Side-chain changes in a minibinder against an NlpC/P60 family protein

The target was an NlpC/P60 family protein from Erythrobacteraceae.

Target sequence: MNADAAAFAKAAEDFIGTPFVLHGRSREHGVDCVGLVAGALEHIGRRPSAPHSYRLRNASIAGHLALAADNGFETVADHPAAPPCRGDLLLVRPGPAQAHLMIALSARHFVHAHAGLRRVALHSGKIAWPILHHWRLCAPNSGN

Starting binder sequence: NSEKERRAIIREQIGLYYELLVELEEIKKEIIKSGENEEENLEAWRIVKAETKLSIKNFKENLQ

Backbone model:
């Protein structure tokens, strides 16, 4: 689990600079926030299940919840008090019609697909937005 | 040196945020000129602009 979480975070960090493409699933051609998570999971040898039907601006979080539930993530029990650890997945709400996935590189650095910058970008510092969910990637043996 | 690399990325991204602010002003002109869904599109514009400014502020503070 810790080795998988560290590898997942490293894989996500390596996507920094990848173009943003809504519904994109390819480092070469682009990813969105779902594609970033799925691509990082594929890189560490997992076979992610990811939704394909969603809009860039979407108030619903069902697809994000399914992505976490279907791909070996478990809810961090002490949310919101628990600090992010390397490899954690966060769902945040930057605006009223927006839900956004971020991957922690540490307690203070995060990676996410940024539509405005048209690329996977680094976020440094405190998360200023409401955190709706906080998940941790489980080791394959614990998550069978 | 990962921390050095991350700071360099953030500096580059601050520059990209400033470029985005310039683009947003042109997008506003296009929204007004078009008139199509103007109120909805201007509200979206305001939200994106505010988020961009906040990102610049936060990232500059974290480089200090």
């Amino acid at each position: 689990m810790n080795a998988d979480a560290a590898a997942f975070a490293k894989a996500a960090e390596d996507f920094i600079g990848t173009p943003f493409v809504l519904h994109g699933r390819s480092r070469e051609h682009g990813v969105d926030c779902v594609g970033l998570v799925a691509g990082a999971l594929e890189h560490i040898g997992r076979r992610p299940s990811a939704p394909h039907s969603y809009r860039l601006r979407n108030a619903s979080i069902a697809g994000h919840l399914a992505l976490a539930a279907d791909n070996g993530f478990e809810t961090v029990a002490d949310h919101p008090a628990a600090p992010p650890c390397r490899g954690d997945l966060l769902l945040v709400r930057p605006g009223p019609a927006q839900a956004h996935l971020m991957i922690a590189l540490s307690a203070r650095h995060f990676v996410h697909a940024h539509a405005g910058l048209r690329r996977v970008a680094l976020h440094s510092g405190k998360i200023a937005w409401p955190i709706l969910h906080h998940w941790r990637l489980c080791a394959p043996n614990s998550g069978n | 040196n990962s921390e050095k690399e991350r700071r360099a990325i953030i500096r580059e991204q601050i520059g990209l945020y400033y470029e985005l602010l310039v683009e947003l002003e042109e997008i506003k002109k296009e929204i007004i000129k078009s008139g199509e869904n103007e109120e909805e599109n201007l509200e979206a514009w305001r939200i994106v602009k505010a988020e961009t400014k906040l990102s610049i502020k936060n990232f500059k503070e974290n480089l200090q």

All structures and binding outcomes were predicted from modelled interfaces, and none was measured.

The starting binder was the initial template. The first variant carried A44Y in helix 2, where alanine grazed target R57. Predicted affinity decreased sharply. The variant could not be placed reliably on the target, possibly because the site lacked room for an aromatic ring.

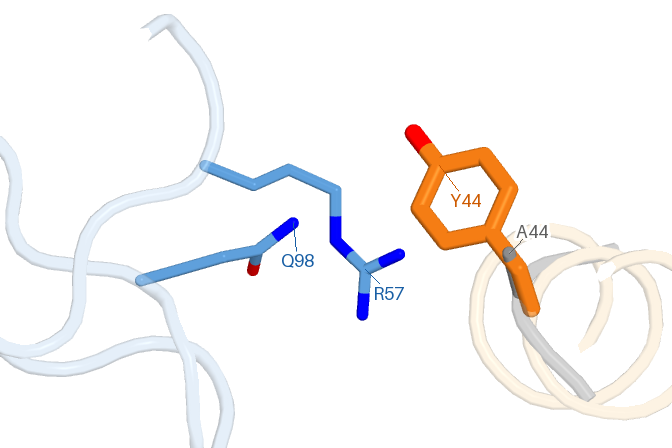
A44Y is overlaid on the template pose near target R57 and Q98, with the old side chain gray, the new one orange and target residues blue. Throughout, dashed lines are the polar contacts of just the one model drawn; the discussion ignores those that don't recur across predictions.

E51F replaced a helix 2 glutamate that made marginal contact with target P94, G95 and Q98. The variant was inferior to the template by the score. Its binding mode was uncertain, but a bulky nonpolar ring may have been a poor match for the backbone and polar groups nearby.

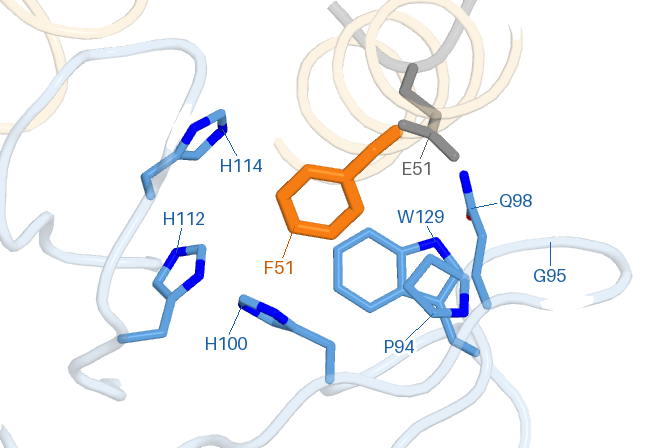
E51F is shown with target P94, G95, Q98 and W129.

E3Q and L20F were combined in helix 1, where E3 hydrogen-bonded to target H109 and L20 rested against target G116. Predicted binding was greatly reduced, and no dependable arrangement of the complex emerged. Either the lost charge or the larger side chain against the glycine backbone could have been responsible.

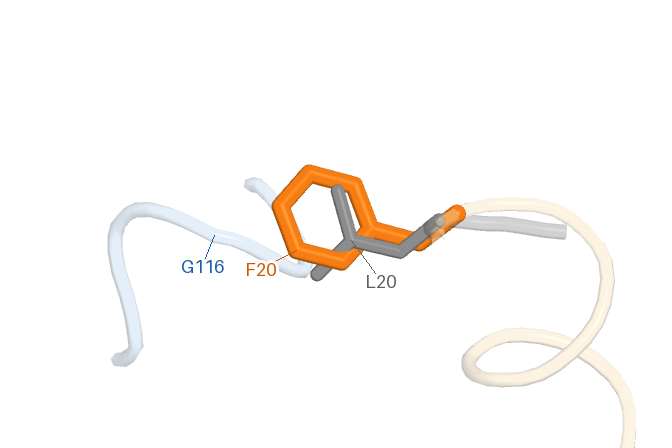
L20F is overlaid on the template pose beside target G116.

F59T exchanged a helix 2 phenylalanine that lay against target H123 and S124 for threonine. The modelled interface deteriorated. The new contacts could not be assigned, although lost ring contacts or the poor helix propensity of threonine may have contributed.

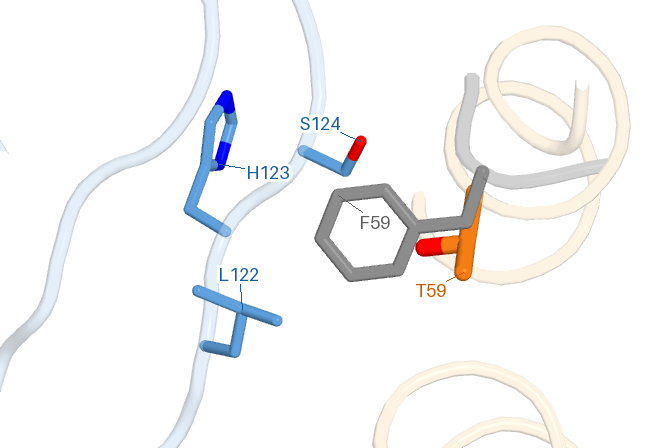
F59T is shown with target L122, H123 and S124.

L20R put a long, charged side chain in place of the leucine covering target G116. The change was predicted to destabilize the complex, and the binder's position became uncertain. Arginine may have fitted this flat spot less well than leucine, or been repelled by nearby target R118.

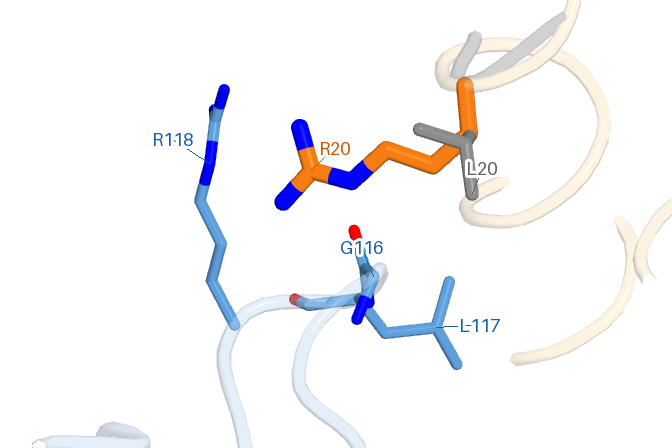
L20R is overlaid on the template pose near target G116, L117 and R118.

E51N substituted a shorter, neutral amide for the glutamate that skirted target P94, G95 and Q98. Predicted affinity increased markedly, and this variant became the template. N51 hydrogen-bonded to the backbone of target P94 and to target W129, against which it also rested, while binder A44 settled against target R57. Asparagine can both donate and accept hydrogen bonds, and it probably had the reach to satisfy these partners without burying a charge.

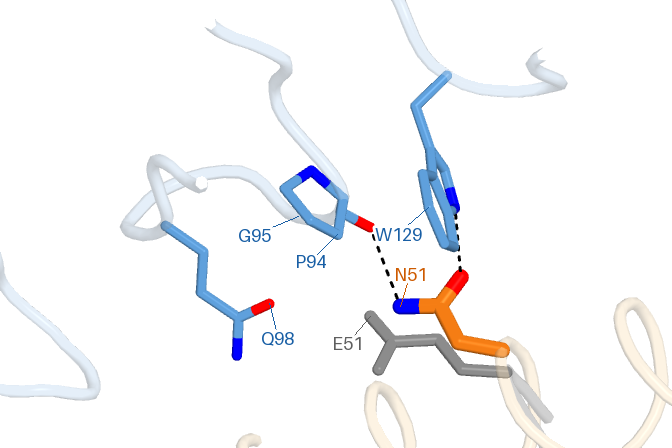
E51N is shown with target P94, G95, Q98 and W129.

N51I replaced that asparagine, bonded to target P94 and W129, with a hydrophobic residue of similar size. The variant was far inferior to the new template by the score and had no well-defined placement. The isoleucine side chain cannot form hydrogen bonds, which suggested that the site needed polar groups as well as a compact shape.

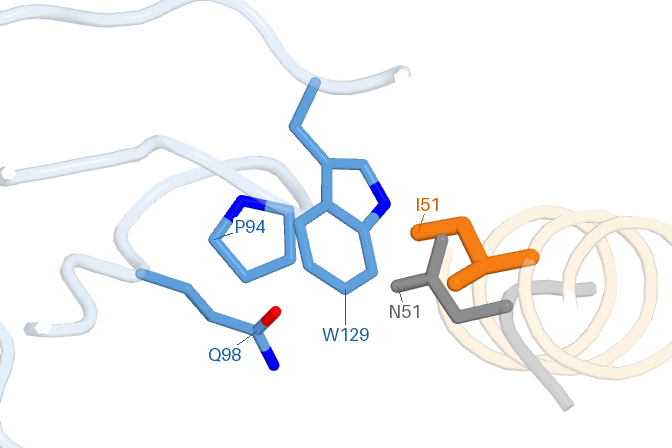
N51I is shown with target P94, Q98 and W129.

R6W and L20D were introduced together. Binder R6 formed a salt bridge with target E13, contacted target L105, H109 and L122, and sat near the like charge of target R86, while binder L20 covered target G116. The modelled interface deteriorated severely, leaving no trustworthy geometry. Loss of the salt bridge, the bulk of tryptophan and a carboxylate at a nonpolar contact were all plausible causes that could not be separated.

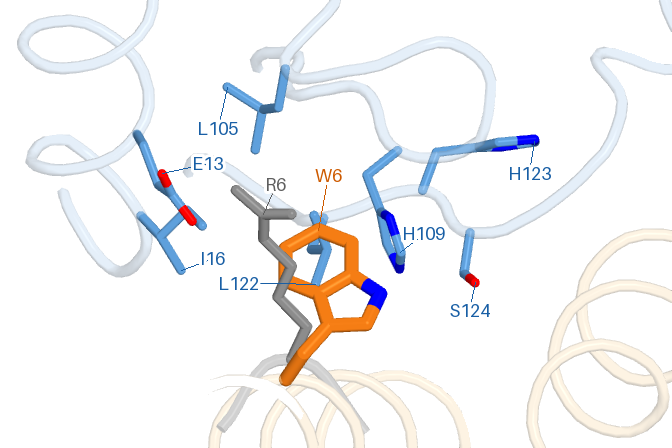
R6W is overlaid on the template pose near target E13, L105, H109 and L122.

E23L removed a helix 1 glutamate that paired with target R118, and the accompanying N58D altered a helix 2 asparagine that lightly brushed target A128. The pair was predicted to destabilize the complex strongly. New contacts could not be established. Removal of the salt bridge was a likely contributor, but the added charge at position 58 could not be excluded.

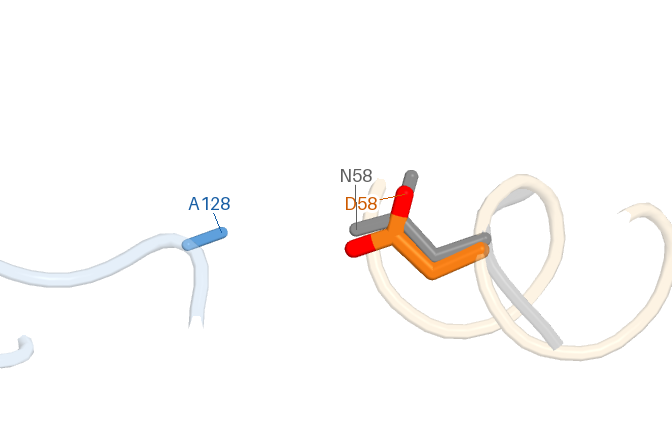
N58D is overlaid on the template pose beside target A128.

I47Y and F59G changed two helix 2 residues, the isoleucine contacting target P96 and the phenylalanine contacting target H123 and S124. Predicted binding was improved, and both changes joined N51 in the template. Y47 spread across target G95 and P96, whereas G59 made no lasting contact. Binder I10 also lost contact with target S124, and binder A44 with target R57. Aromatic rings often stack well on proline and glycine, so tyrosine may have outweighed these losses, although neither change was tested alone.

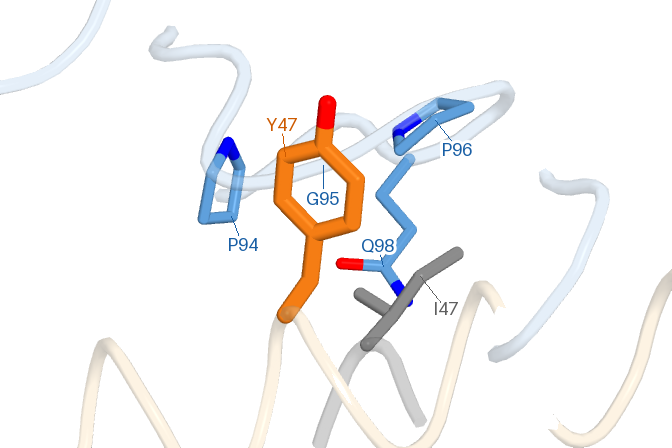
I47Y is shown with target P94, G95, P96 and Q98.

I9R placed a charge in helix 1 where isoleucine met target I16 and L122. Predicted affinity decreased steeply. R9 still reached both residues and binder L20 gained contact with target L117, but binder R6 and I10 lost their hold on target L122. The long, charged side chain probably disturbed a hydrophobic cluster that isoleucine had supported.

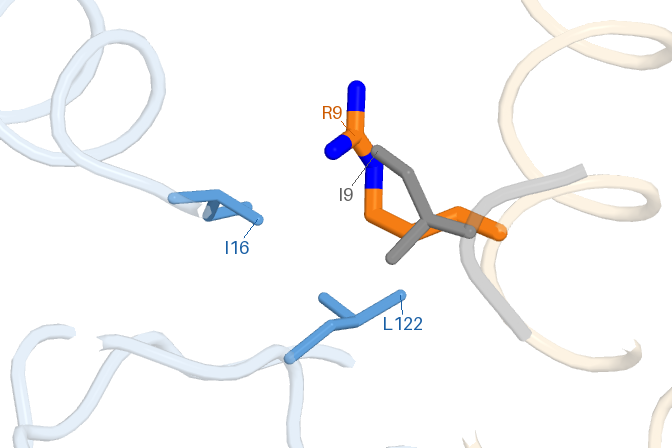
I9R is shown with target I16 and L122.

L16H altered the helix 1 leucine lying along target R119. The result was inferior by the score. H16 kept the contact and added a hydrogen bond to target R119, so the contacts did not explain the decline.

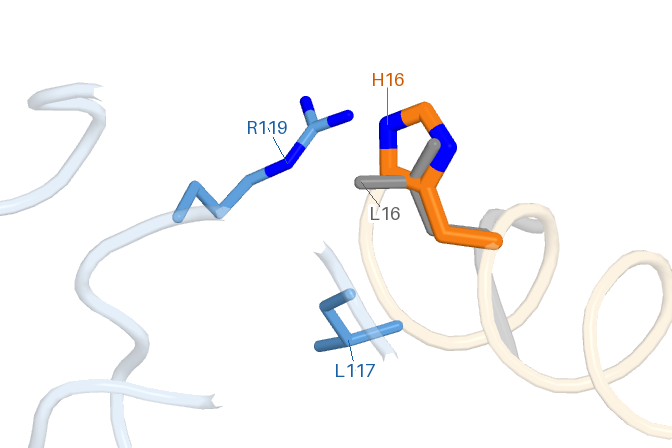
L16H is shown with target L117 and R119.

N51Y introduced a phenol ring in place of the amide bonded to target P94 and W129. Predicted binding was strongly reduced. Y51 hydrogen-bonded to target H112 and H123 and lay against both histidines and target W129, but the original hydrogen bonds disappeared. Binder Y17 also parted from target H114, and binder N62 from target S124. The larger residue may have shifted the binder, and its new bonds apparently did not make up for those of asparagine.

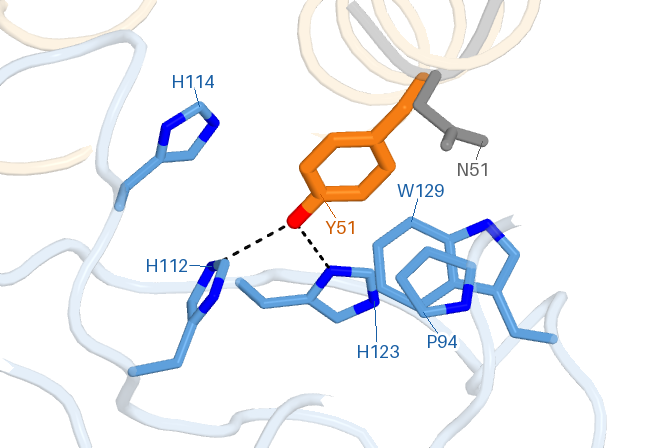
N51Y is shown with target P94, H112, H114, H123 and W129.

N62D converted an asparagine near the end of helix 2, then resting against target S124, to its acidic counterpart. The modelled interface improved, and the change was carried into the template. D62 contacted and hydrogen-bonded to both target H109 and S124, although binder Y17 lost contact with target H114. A carboxylate is a strong hydrogen-bond acceptor, which probably suited the neighbouring histidine and serine.

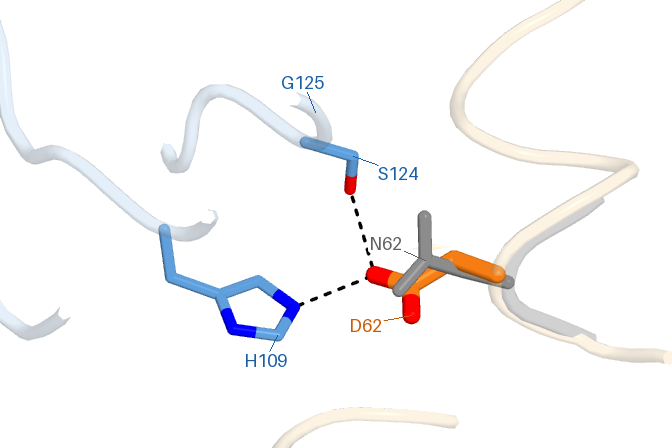
N62D is shown with target H109, S124 and G125.

Q13P and E23N were paired in helix 1. Q13 lay against target A121 and L122 and hydrogen-bonded to the backbone of the latter, while E23 formed the salt bridge with target R118. Predicted affinity decreased. P13 only skimmed target L117, A121 and L122, and N23 had no persistent partner. Binder R6 lost target H109 and L122, although binder Y17 and N58 gained contacts with target H114 and G125, respectively. Helix distortion by proline and the loss of either polar interaction could each have contributed.

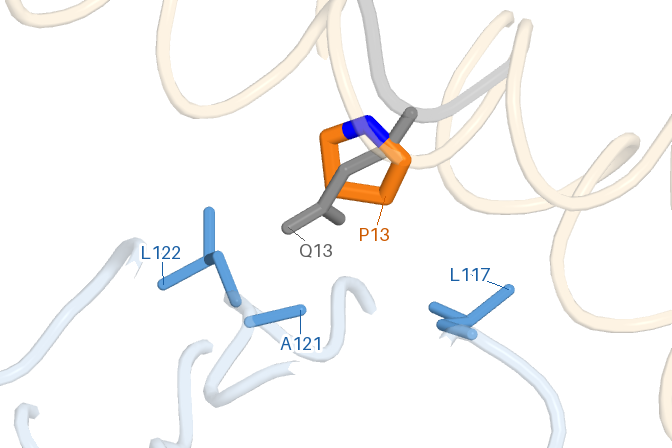
Q13P is shown with target L117, A121 and L122.

L16S and E43D shortened the leucine alongside target R119 and a helix 2 glutamate at the fringe of target P96. Predicted binding was essentially unchanged, and the template was retained. S16 hydrogen-bonded to target R119, D43 remained peripheral, and binder Y17 regained target H114. These gains may have balanced the lost leucine contact, though the two changes were not assessed separately.

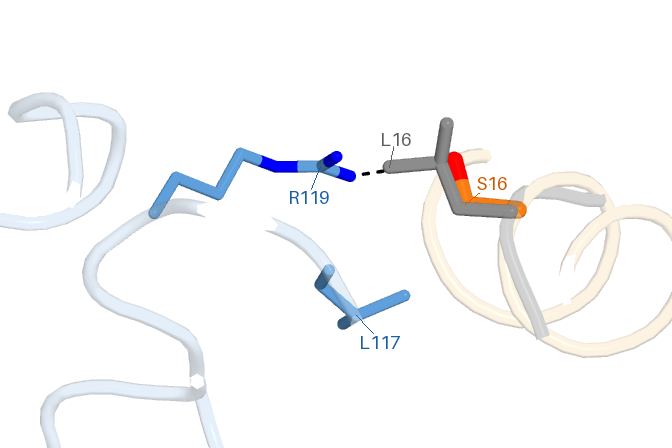
L16S is shown with target L117 and R119.

Y47R replaced the ring covering target G95 and P96 with a flexible, charged side chain. This was predicted to destabilize the complex. R47 kept only the contact with target G95, binder N51 lost its bond to the backbone of target P94, and binder D62 no longer sat closely against target H109 and S124. The contact with the proline may therefore have helped to seat the rest of helix 2.

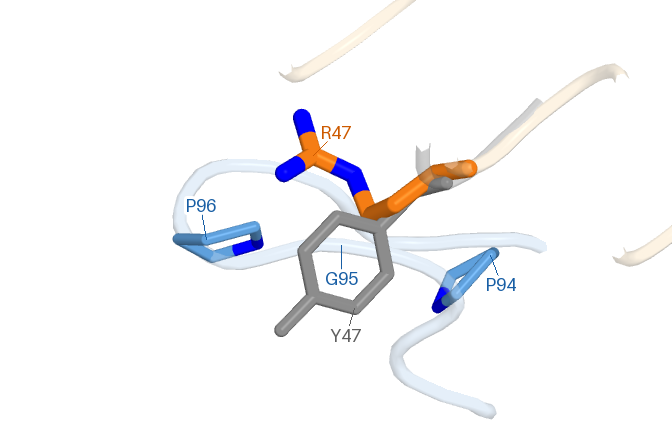
Y47R is shown with target P94, G95 and P96.

I9D and Y47W changed the isoleucine against target I16 and L122 and the tyrosine over target G95 and P96. The modelled interface deteriorated. W47 extended across target P94, G95 and P96, but D9 kept only a glancing contact with target I16. A charge in the hydrophobic patch was the likelier cause, in line with I9R, although the effect of tryptophan alone remained unknown.

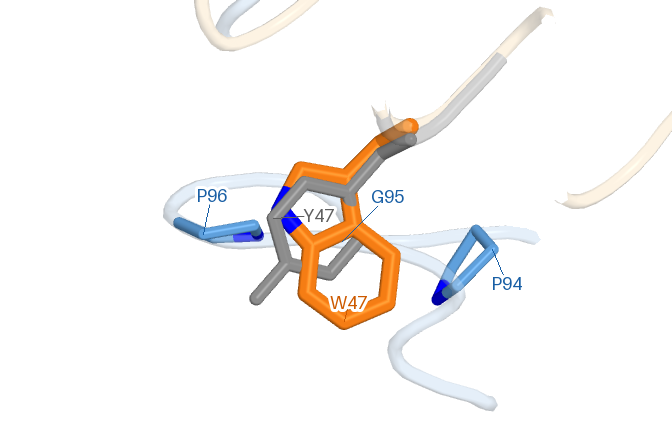
Y47W is shown with target P94, G95 and P96.

The best design overall carried I47Y, E51N, F59G and N62D. It was far superior to the starting binder by the score, and its interface was modelled with confidence.

Final binder sequence: NSEKERRAIIREQIGLYYELLVELEEIKKEIIKSGENEEENLEAWRYVKANTKLSIKNGKEDLQ

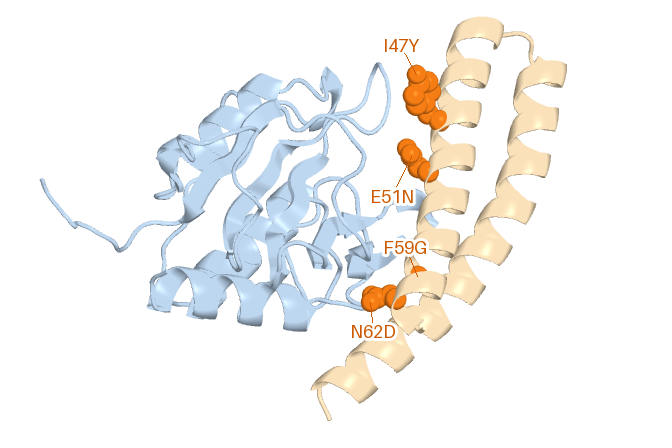
The whole final complex is shown with the target pale blue, the binder pale orange and the side chains that differ from the start as orange spheres.

On binder helix 2, the predictions favored a compact, neutral amide at position 51, able to bond to target W129 and the backbone of target P94. Glutamate, isoleucine, phenylalanine and tyrosine all fared worse there. They also favored aspartate at position 62, facing target H109 and S124, and tyrosine over arginine at position 47, covering target G95 and P96. Position 59 needed no steady contact in the presence of Y47, but glycine itself was not shown to help.

On binder helix 1, the predictions favored keeping hydrophobic I9 against target I16 and L122, and L20 against target G116. Leucine was preferred to histidine at position 16, where serine was tolerated alongside E43D. Evidence from paired changes alone supported keeping R6 against target H109 and L122, Q13 bonded to the backbone of target L122, and E23 paired with target R118. The final model also included contacts from positions that were never varied, with binder I10 against target L122, binder Y17 against target L117, and a salt bridge from binder E12 to target R119. The predictions disfavored charge at binder positions 9 and 20, a bulky ring at 44 or 51 and, less certainly, proline within helix 1.